A minibinder for a bacterial twin-arginine translocation pathway signal protein

The binder covers a patch of histidine-rich loops and a neighbouring helix with aromatic side chains. Its first helix lies along the loops, and its third reaches the target's helix. All structures and binding outcomes here are computed, not measured.

Target: MKRVLRAGLVSLSVLAAVCPVRAADESASAAYRLRLYHLHTGERIDVIYRVGDRYLPEPVAELDHFLRDHRTGDIKDYDLKEFDLLHDLLVKLGRPDGEIDIVCGYRTPWSNNYLRQHGHGVAEHSQHMEAKAIDIRIPGVSSAVVRDAALSLQRGGVGYYAQSDFVHVDVGRVRQW

Starting binder: DEELEKLMDELDIAFYRNVYRLVRERGLEPLLDDPEFLKIAKEKEIAFMAAVEKEYRKLKGEDDGQ

In silico complex, binder last:
């Protein structure tokens, strides 16, 4: 009697319910995390700023505040592609949950001119002034390796500062120095 | 002078790190978003960094032409 129920009932409905193919839609719900430490302010942030294609307004605003000009306190809304660049850089390096040290985020025209006048090799029209650039170190990864990974992404400008030990990454025109 | 640039970058980080830390330790965090406080802090940074650079160049036999 029981042997009848069998197999037929179980086979088709159960397989459809397993739905390993639906696991392919997990990319639409992928969480984009950034863990940052600001070298000048001593502040830390650890947020999920994006899920799938949706940017989360409150975490994004927290990132913008974190990346403010530490000399003036001024906040500018970052180009969201810059956050994605940092995330994808970590993935490229095999460190998707790694912490990034932030050397510099947004620069007001005043801060940018101050640094330029003191021989820091700072451009007059820096992408930092547009909230499209961030200067970074990645703990446990040499800045030369960070530079090469950033260059491979082809997402914008990459500047390597061997002596000061950081990498500039931006979402402007693809270029290097 | 790469040695000077490295020194100045390290001192710039240390200056702001200590300003932010001390203000927090004293429970005065609203100052970190106060434009007048930050203006005074950067005036002090400018003077400090200028003094360090001047002494560095003097010790290396480099003068700013004064």
């Amino acid at each position: 009697m029981k042997r009848v129920l069998r197999a037929g009932l179980v086979s088709l409905s159960v397989l459809a319910a397993v739905c390993p193919v639906r696991a392919a839609d997990e990319s639409a719900s992928a969480a984009y995390r950034l863990r940052l430490y600001h070298l000048h302010t001593g502040e830390r942030i650890d947020v999920i700023y994006r899920v799938g294609d949706r940017y989360l307004p409150e975490p994004v605003a927290e990132l913008d505040h974190f990346l403010r000009d530490h000399r003036t306190g001024d906040i500018k809304d970052y180009d969201l592609k810059e956050f994605d660049l940092l995330h994808d850089l970590l993935v490229k390096l095999g460190r998707p949950d790694g912490e990034i040290d932030i050397v510099c985020g947004y620069r007001t025209p005043w801060s940018n001119n101050y640094l330029r006048q003191h021989g820091h090799g700072v451009a007059e029209h820096s992408q930092h002034m547009e909230a499209k650039a961030i200067d970074i170190r990645i703990p446990g990864v040499s800045s030369a390796v960070v530079r090469d990974a950033a260059l491979s992404l082809q997402r914008g400008g990459v500047g390597y500062y061997a002596q000061s030990d950081f990498v500039h990454v931006d979402v402007g025109r693809v270029r290097q120095w | 002078d790469e040695e000077l640039e490295k020194l100045m970058d390290e001192l710039d980080i240390a200056f702001y790190r200590n300003v932010y830390r001390l203000v927090r330790e004293r429970g005065l965090e609203p100052l970190l978003d106060d434009p007048e406080f930050l203006k005074i802090a950067k005036e002090k940074e400018i003077a400090f960094m200028a003094a360090v650079e001047k002494e560095y160049r003097k010790l290396k036999g480099e003068d700013d032409g004064q």

Each step alters the reference, the best design so far, and is compared with it. Swaps are always in the binder.

Would you expect tyrosine 20 to valine to loosen the binder's hold?

Result: Yes, the predicted hold is far weaker. Tyr20 rests on target Thr41 and hydrogen-bonds to the backbone of target His70. Valine is probably too short for either job, and the variant finds no reliable placement.

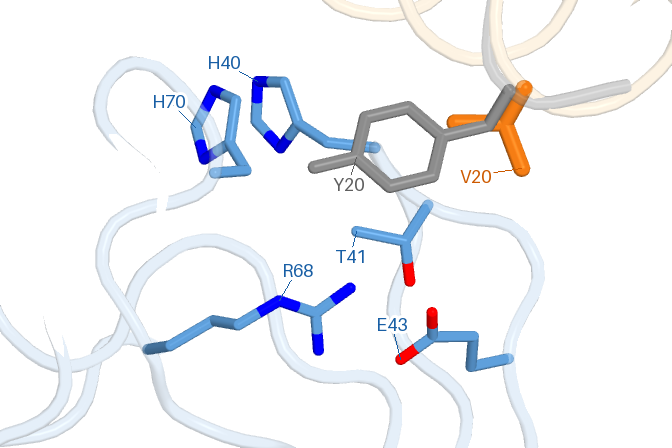
Tyrosine 20 to valine, overlaid on the earlier pose near target Thr41 and His70, with the old side chain gray, the new orange and target residues blue. Here and below, any dashes link polar atoms that lie close in one sampled model; the text counts only contacts that most of the models share.

With tyrosine 16 to tryptophan and glutamate 45 to phenylalanine, does binding match, exceed or fall short of the reference?

Result: Predicted binding exceeds it, and both swaps stay. Trp16 meets the same target residues as tyrosine, His40, His70 and Arg71, with a broader ring. Phe45 gives up a salt bridge to target Arg71 but still lies against target Tyr114. Either aromatic surface could explain the gain.

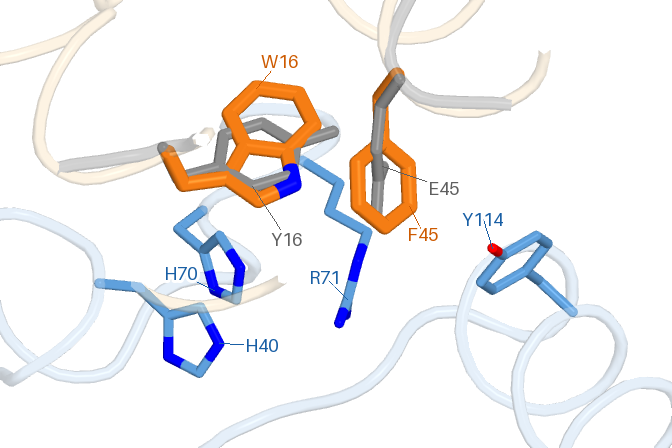
Tyrosine 16 to tryptophan and glutamate 45 to phenylalanine, with target His40, His70, Arg71 and Tyr114.

What do aspartate 9 to glutamate and phenylalanine 45 to methionine do to binding?

Result: They reduce it in the model. Position 9 still hydrogen-bonds to target Ser164, and position 45 still meets target Tyr114. The contacts leave the loss unexplained, though methionine may suit a tyrosine neighbour less than a ring does.

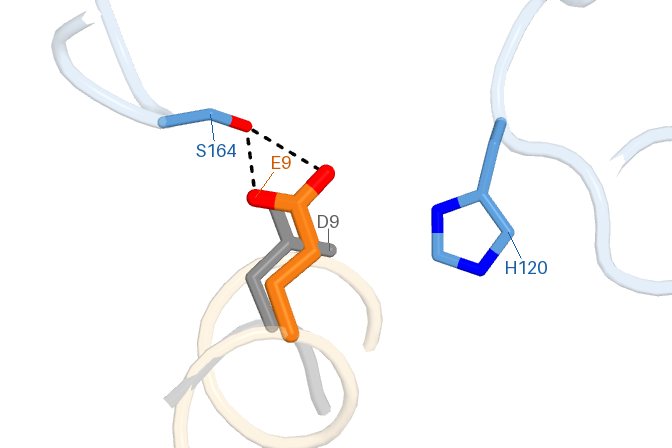
Aspartate 9 to glutamate, with target His120 and Ser164.

Should arginine 24 to tryptophan weaken the grip?

Result: Yes, the computed grip is much weaker. Arg24 hydrogen-bonds to the backbone of target Thr41 and forms a salt bridge with target Glu43. Tryptophan lacks the charge for that bridge, a likely reason why no dependable complex emerges.

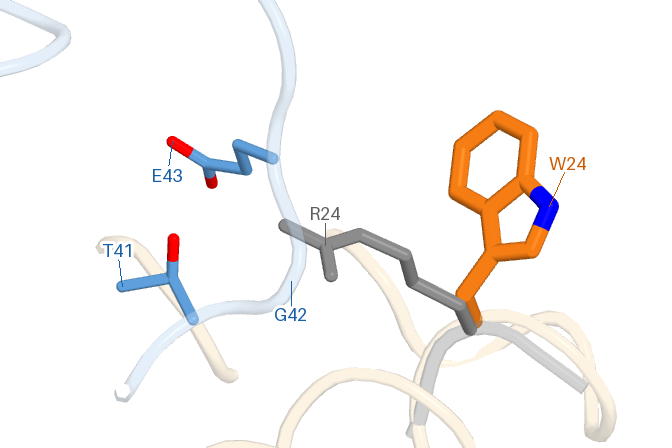
Arginine 24 to tryptophan, overlaid on the earlier pose near target Thr41 and Glu43.

Does aspartate 33 to isoleucine retain, surpass or trail the reference's binding?

Result: It is predicted to trail. Asp33, on the second helix, only grazes target His65 and Arg68, and isoleucine makes no lasting contact. Such faint contacts explain little, but an acid may be more welcome near these residues.

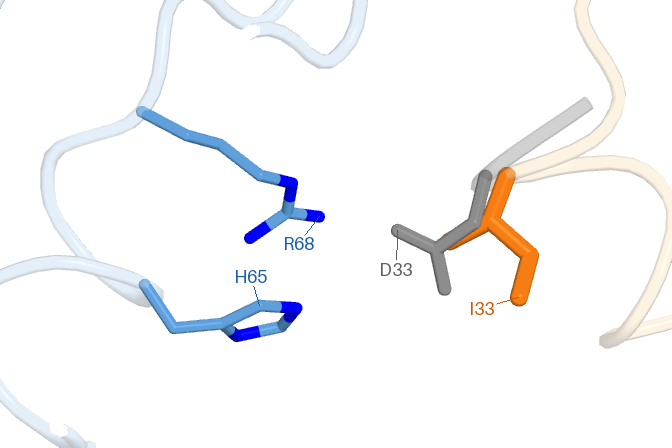
Aspartate 33 to isoleucine, with target His65 and Arg68.

What is the consequence of leucine 38 to tyrosine?

Result: Modelled binding is enhanced, and Tyr38 joins the reference. Leucine touches target Thr72, whereas tyrosine spreads across target Arg71, Thr72 and Gly73. The flat ring seems to cover this loop more fully.

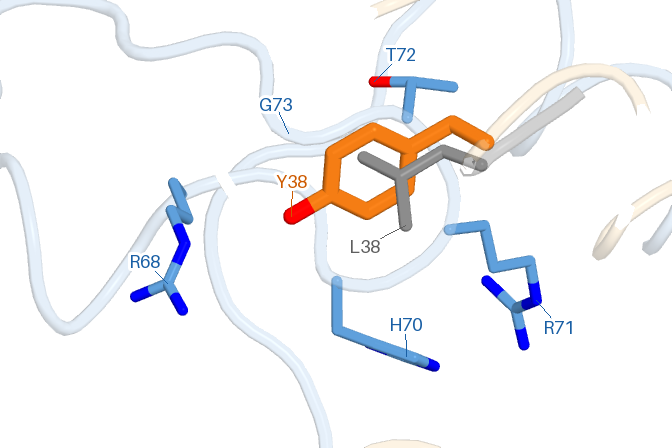
Leucine 38 to tyrosine, with target Arg71, Thr72 and Gly73.

Would tyrosine 20 to glutamine with arginine 24 to asparagine loosen the hold?

Result: Yes, it is expected to loosen. Gln20 keeps target Thr41 and hydrogen-bonds to target Glu43, but leaves target His70. Asn24 makes no stable contact, so the salt bridge goes, and binder Arg17 loses its bond to target Tyr37. One new bond apparently cannot repay these losses.

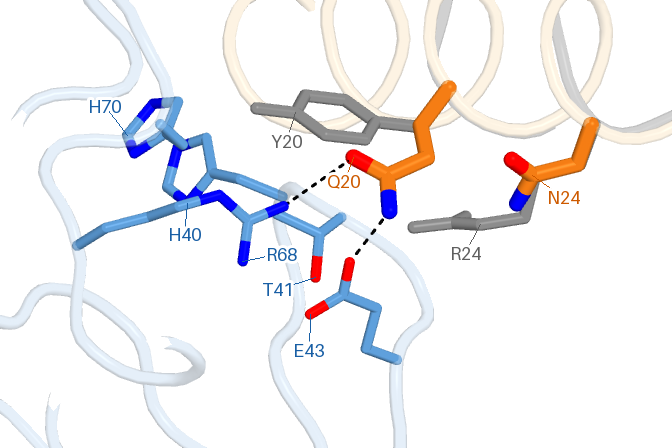
Tyrosine 20 to glutamine and arginine 24 to asparagine, with target Thr41, Glu43 and His70.

Do aspartate 12 to glutamate and tyrosine 20 to tryptophan leave binding level with, above or below the reference?

Result: Below it, by prediction. Glu12 keeps the salt bridge to target Arg71, while its hydrogen bond moves from target His40 to His70. Trp20 meets target Thr41, Glu43 and Arg68 but drops the His70 backbone bond, and binder Arg24 loses its salt bridge. The larger ring may crowd Arg24, though either swap could contribute.

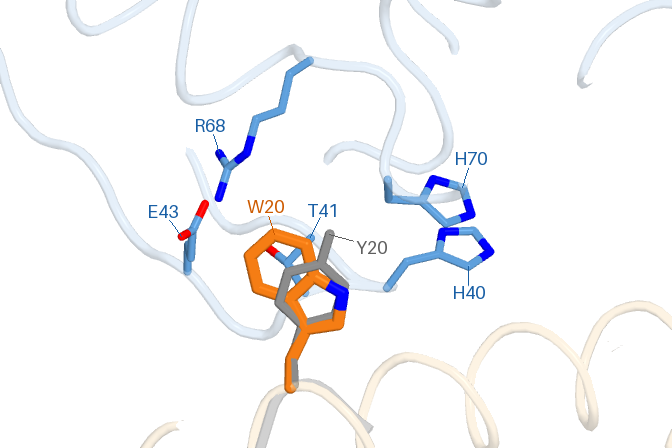
Tyrosine 20 to tryptophan, with target Thr41, Glu43, Arg68 and His70.

How does aspartate 9 to glutamate alone affect binding?

Result: Computed binding is essentially unaltered, and the reference stands. Aspartate hydrogen-bonds to target His120 and Ser164, while glutamate keeps only Ser164. The His120 bond thus seems dispensable, and Met45 becomes the likelier cause of the earlier paired loss.

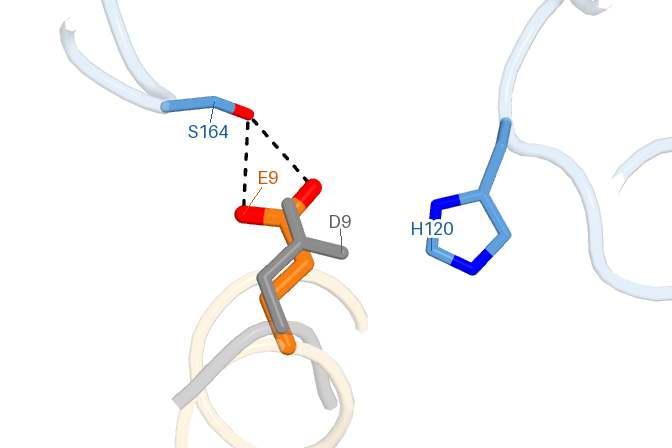
Aspartate 9 to glutamate, with target His120 and Ser164.

Would you expect isoleucine 13 to threonine, tyrosine 20 to serine and tyrosine 38 to histidine to weaken the hold?

Result: Yes, the modelled hold weakens sharply. Thr13 gains a hydrogen bond to target His40 but leaves target Leu39, and binder Asp12 loses its own His40 bond. Ser20 keeps only target Thr41, while His38 stays on its loop, bonding to the backbone of target Arg71. Smaller, polar side chains probably sacrifice packing, but no single swap can be blamed.

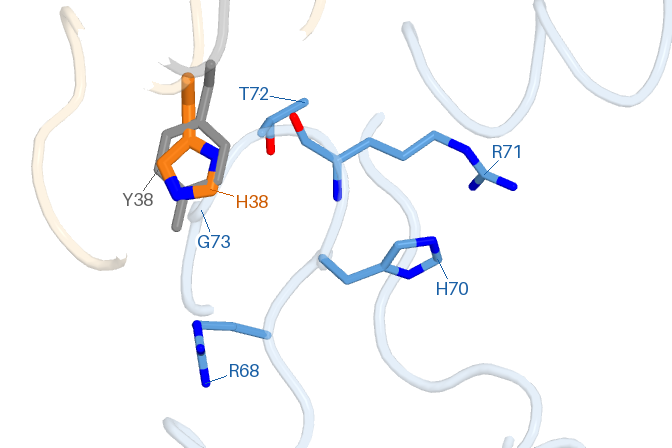
Tyrosine 38 to histidine, with target Arg71, Thr72 and Gly73.

With glutamate 5 to glutamine, aspartate 9 to leucine and methionine 49 to valine, does binding equal, exceed or lag the reference?

Result: It exceeds it in the prediction, and all three carry forward. Leu9 trades hydrogen bonds with target His120 and Ser164 for nonpolar contact with target Val103 and Phe166. Binder Lys6 also settles against target Gln163 and Ser164. Positions 5 and 49 only skim the target before and after, making leucine a plausible but unproven source of the gain.

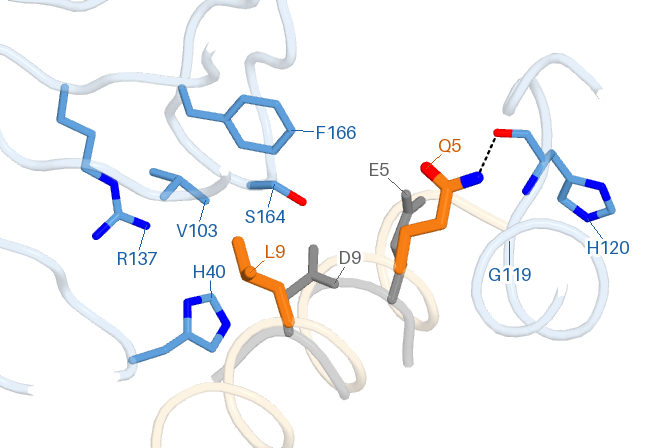
Aspartate 9 to leucine and glutamate 5 to glutamine, with target Val103, His120, Ser164 and Phe166.

What follows from isoleucine 13 to threonine, lysine 42 to leucine and phenylalanine 45 to leucine?

Result: Predicted binding is greatly reduced. Thr13 again bonds to target His40 and abandons target Leu39. Leu42 keeps target Trp110 but exchanges target Arg71 for Tyr114, which Leu45 now scarcely reaches. Binder Leu9 also slips off target Val103, so the cost may be spread over both helices.

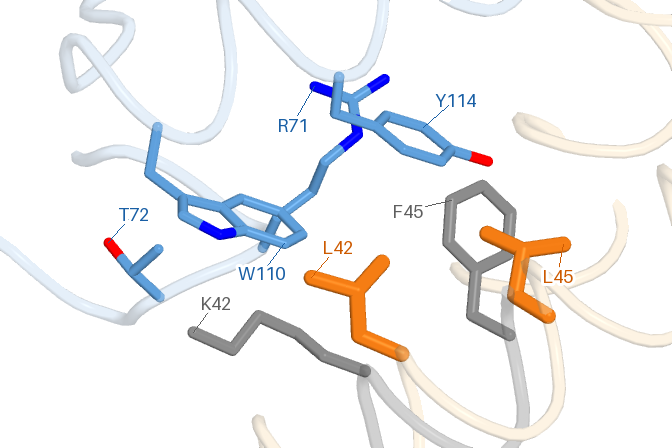
Lysine 42 to leucine and phenylalanine 45 to leucine, with target Arg71, Trp110 and Tyr114.

Should glutamine 5 to glutamate with tyrosine 38 to leucine slacken the grip?

Result: Yes, the computed grip slackens. Glu5 gains contact with target Gly119 and a bond to the backbone of target His120. Leu38, however, only brushes the loop that tyrosine covers, and binder Tyr20 stops packing against target His70. Given the earlier solo swap at 38, the lost ring is the likelier cause.

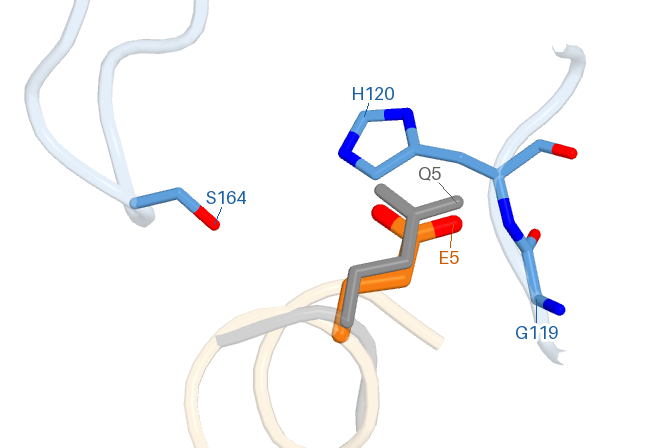
Glutamine 5 to glutamate, with target Gly119, His120 and Ser164.

Do lysine 6 to leucine and tryptophan 16 to glutamine retain, exceed or fall short of the reference's binding?

Result: They fall far short in the model, yielding no trustworthy placement. Lys6 lies against target Gln163 and Ser164, and Trp16 against target His40, His70 and Arg71. Removing that central ring may matter more, but the swaps are not separated.

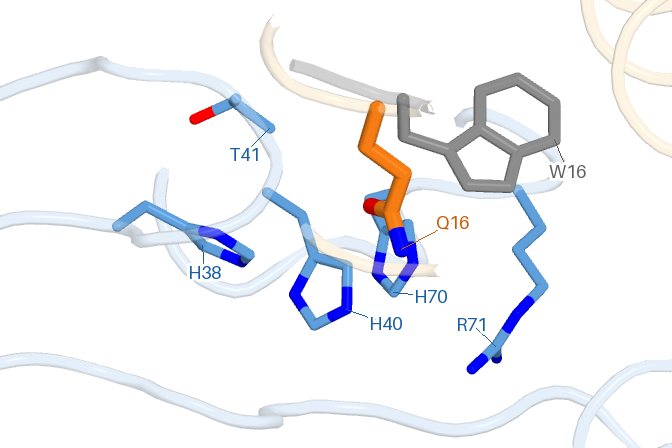
Tryptophan 16 to glutamine, overlaid on the earlier pose near target His40, His70 and Arg71.

What do glutamine 5 to threonine and aspartate 12 to tyrosine mean for binding?

Result: A steep predicted drop, with no convincing complex. Gln5 hardly meets the target, whereas Asp12 hydrogen-bonds to target His40 and His70 and pairs with target Arg71. A bulky, neutral tyrosine probably disrupts that network.

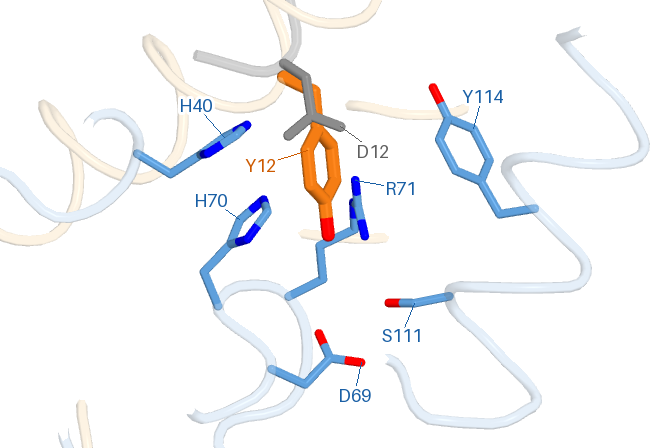
Aspartate 12 to tyrosine, overlaid on the earlier pose near target His40, His70 and Arg71.

Would glutamate 3 to threonine loosen the hold?

Result: No, the predicted hold is about the same, and the reference stays. Glu3 merely grazes target Gln163 and threonine makes no persistent contact, so little seems at stake.

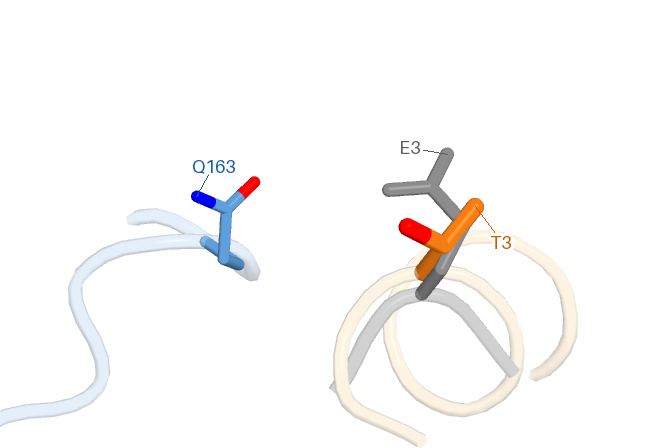
Glutamate 3 to threonine, with target Gln163.

The best design carries Gln5, Leu9, Trp16, Tyr38, Phe45 and Val49. It is predicted to bind far better than the starting binder, with a confidently modelled interface.

Final binder: DEELQKLMLELDIAFWRNVYRLVRERGLEPLLDDPEFYKIAKEKFIAFVAAVEKEYRKLKGEDDGQ

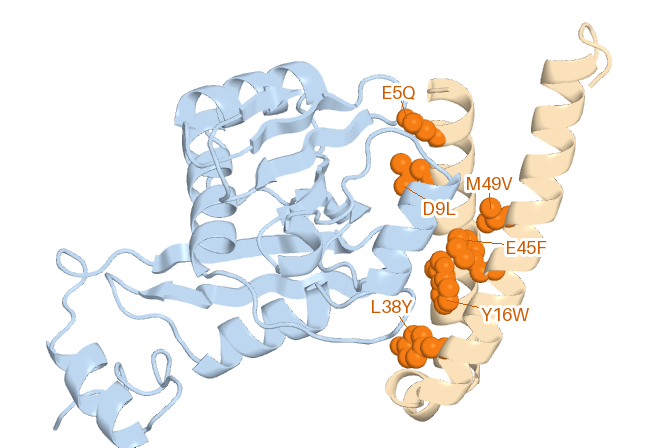
The whole final complex, with the target pale blue, the binder pale orange and side chains changed from the start as orange spheres.

What does this target want from a binder? The predictions favor an acid at binder position 12 and a large aromatic at 16, both facing target His40, His70 and Arg71. They favor binder Tyr20 for the target's His70 backbone, Arg24 for its Glu43, and Tyr38 across its Arg71 to Gly73 loop. With evidence only from combined swaps, they also favor nonpolar side chains at binder positions 9 and 13, against target Phe166 and Leu39 respectively, and a ring at 45 against target Tyr114. Binder Arg17 and Ile46 make further contacts but are untested, while position 3 appears tolerant.

The predictions argue against replacing binder Tyr20, removing the charges at 12, 24 or 33, and trading broad packing for a small polar side chain, even one that adds a hydrogen bond.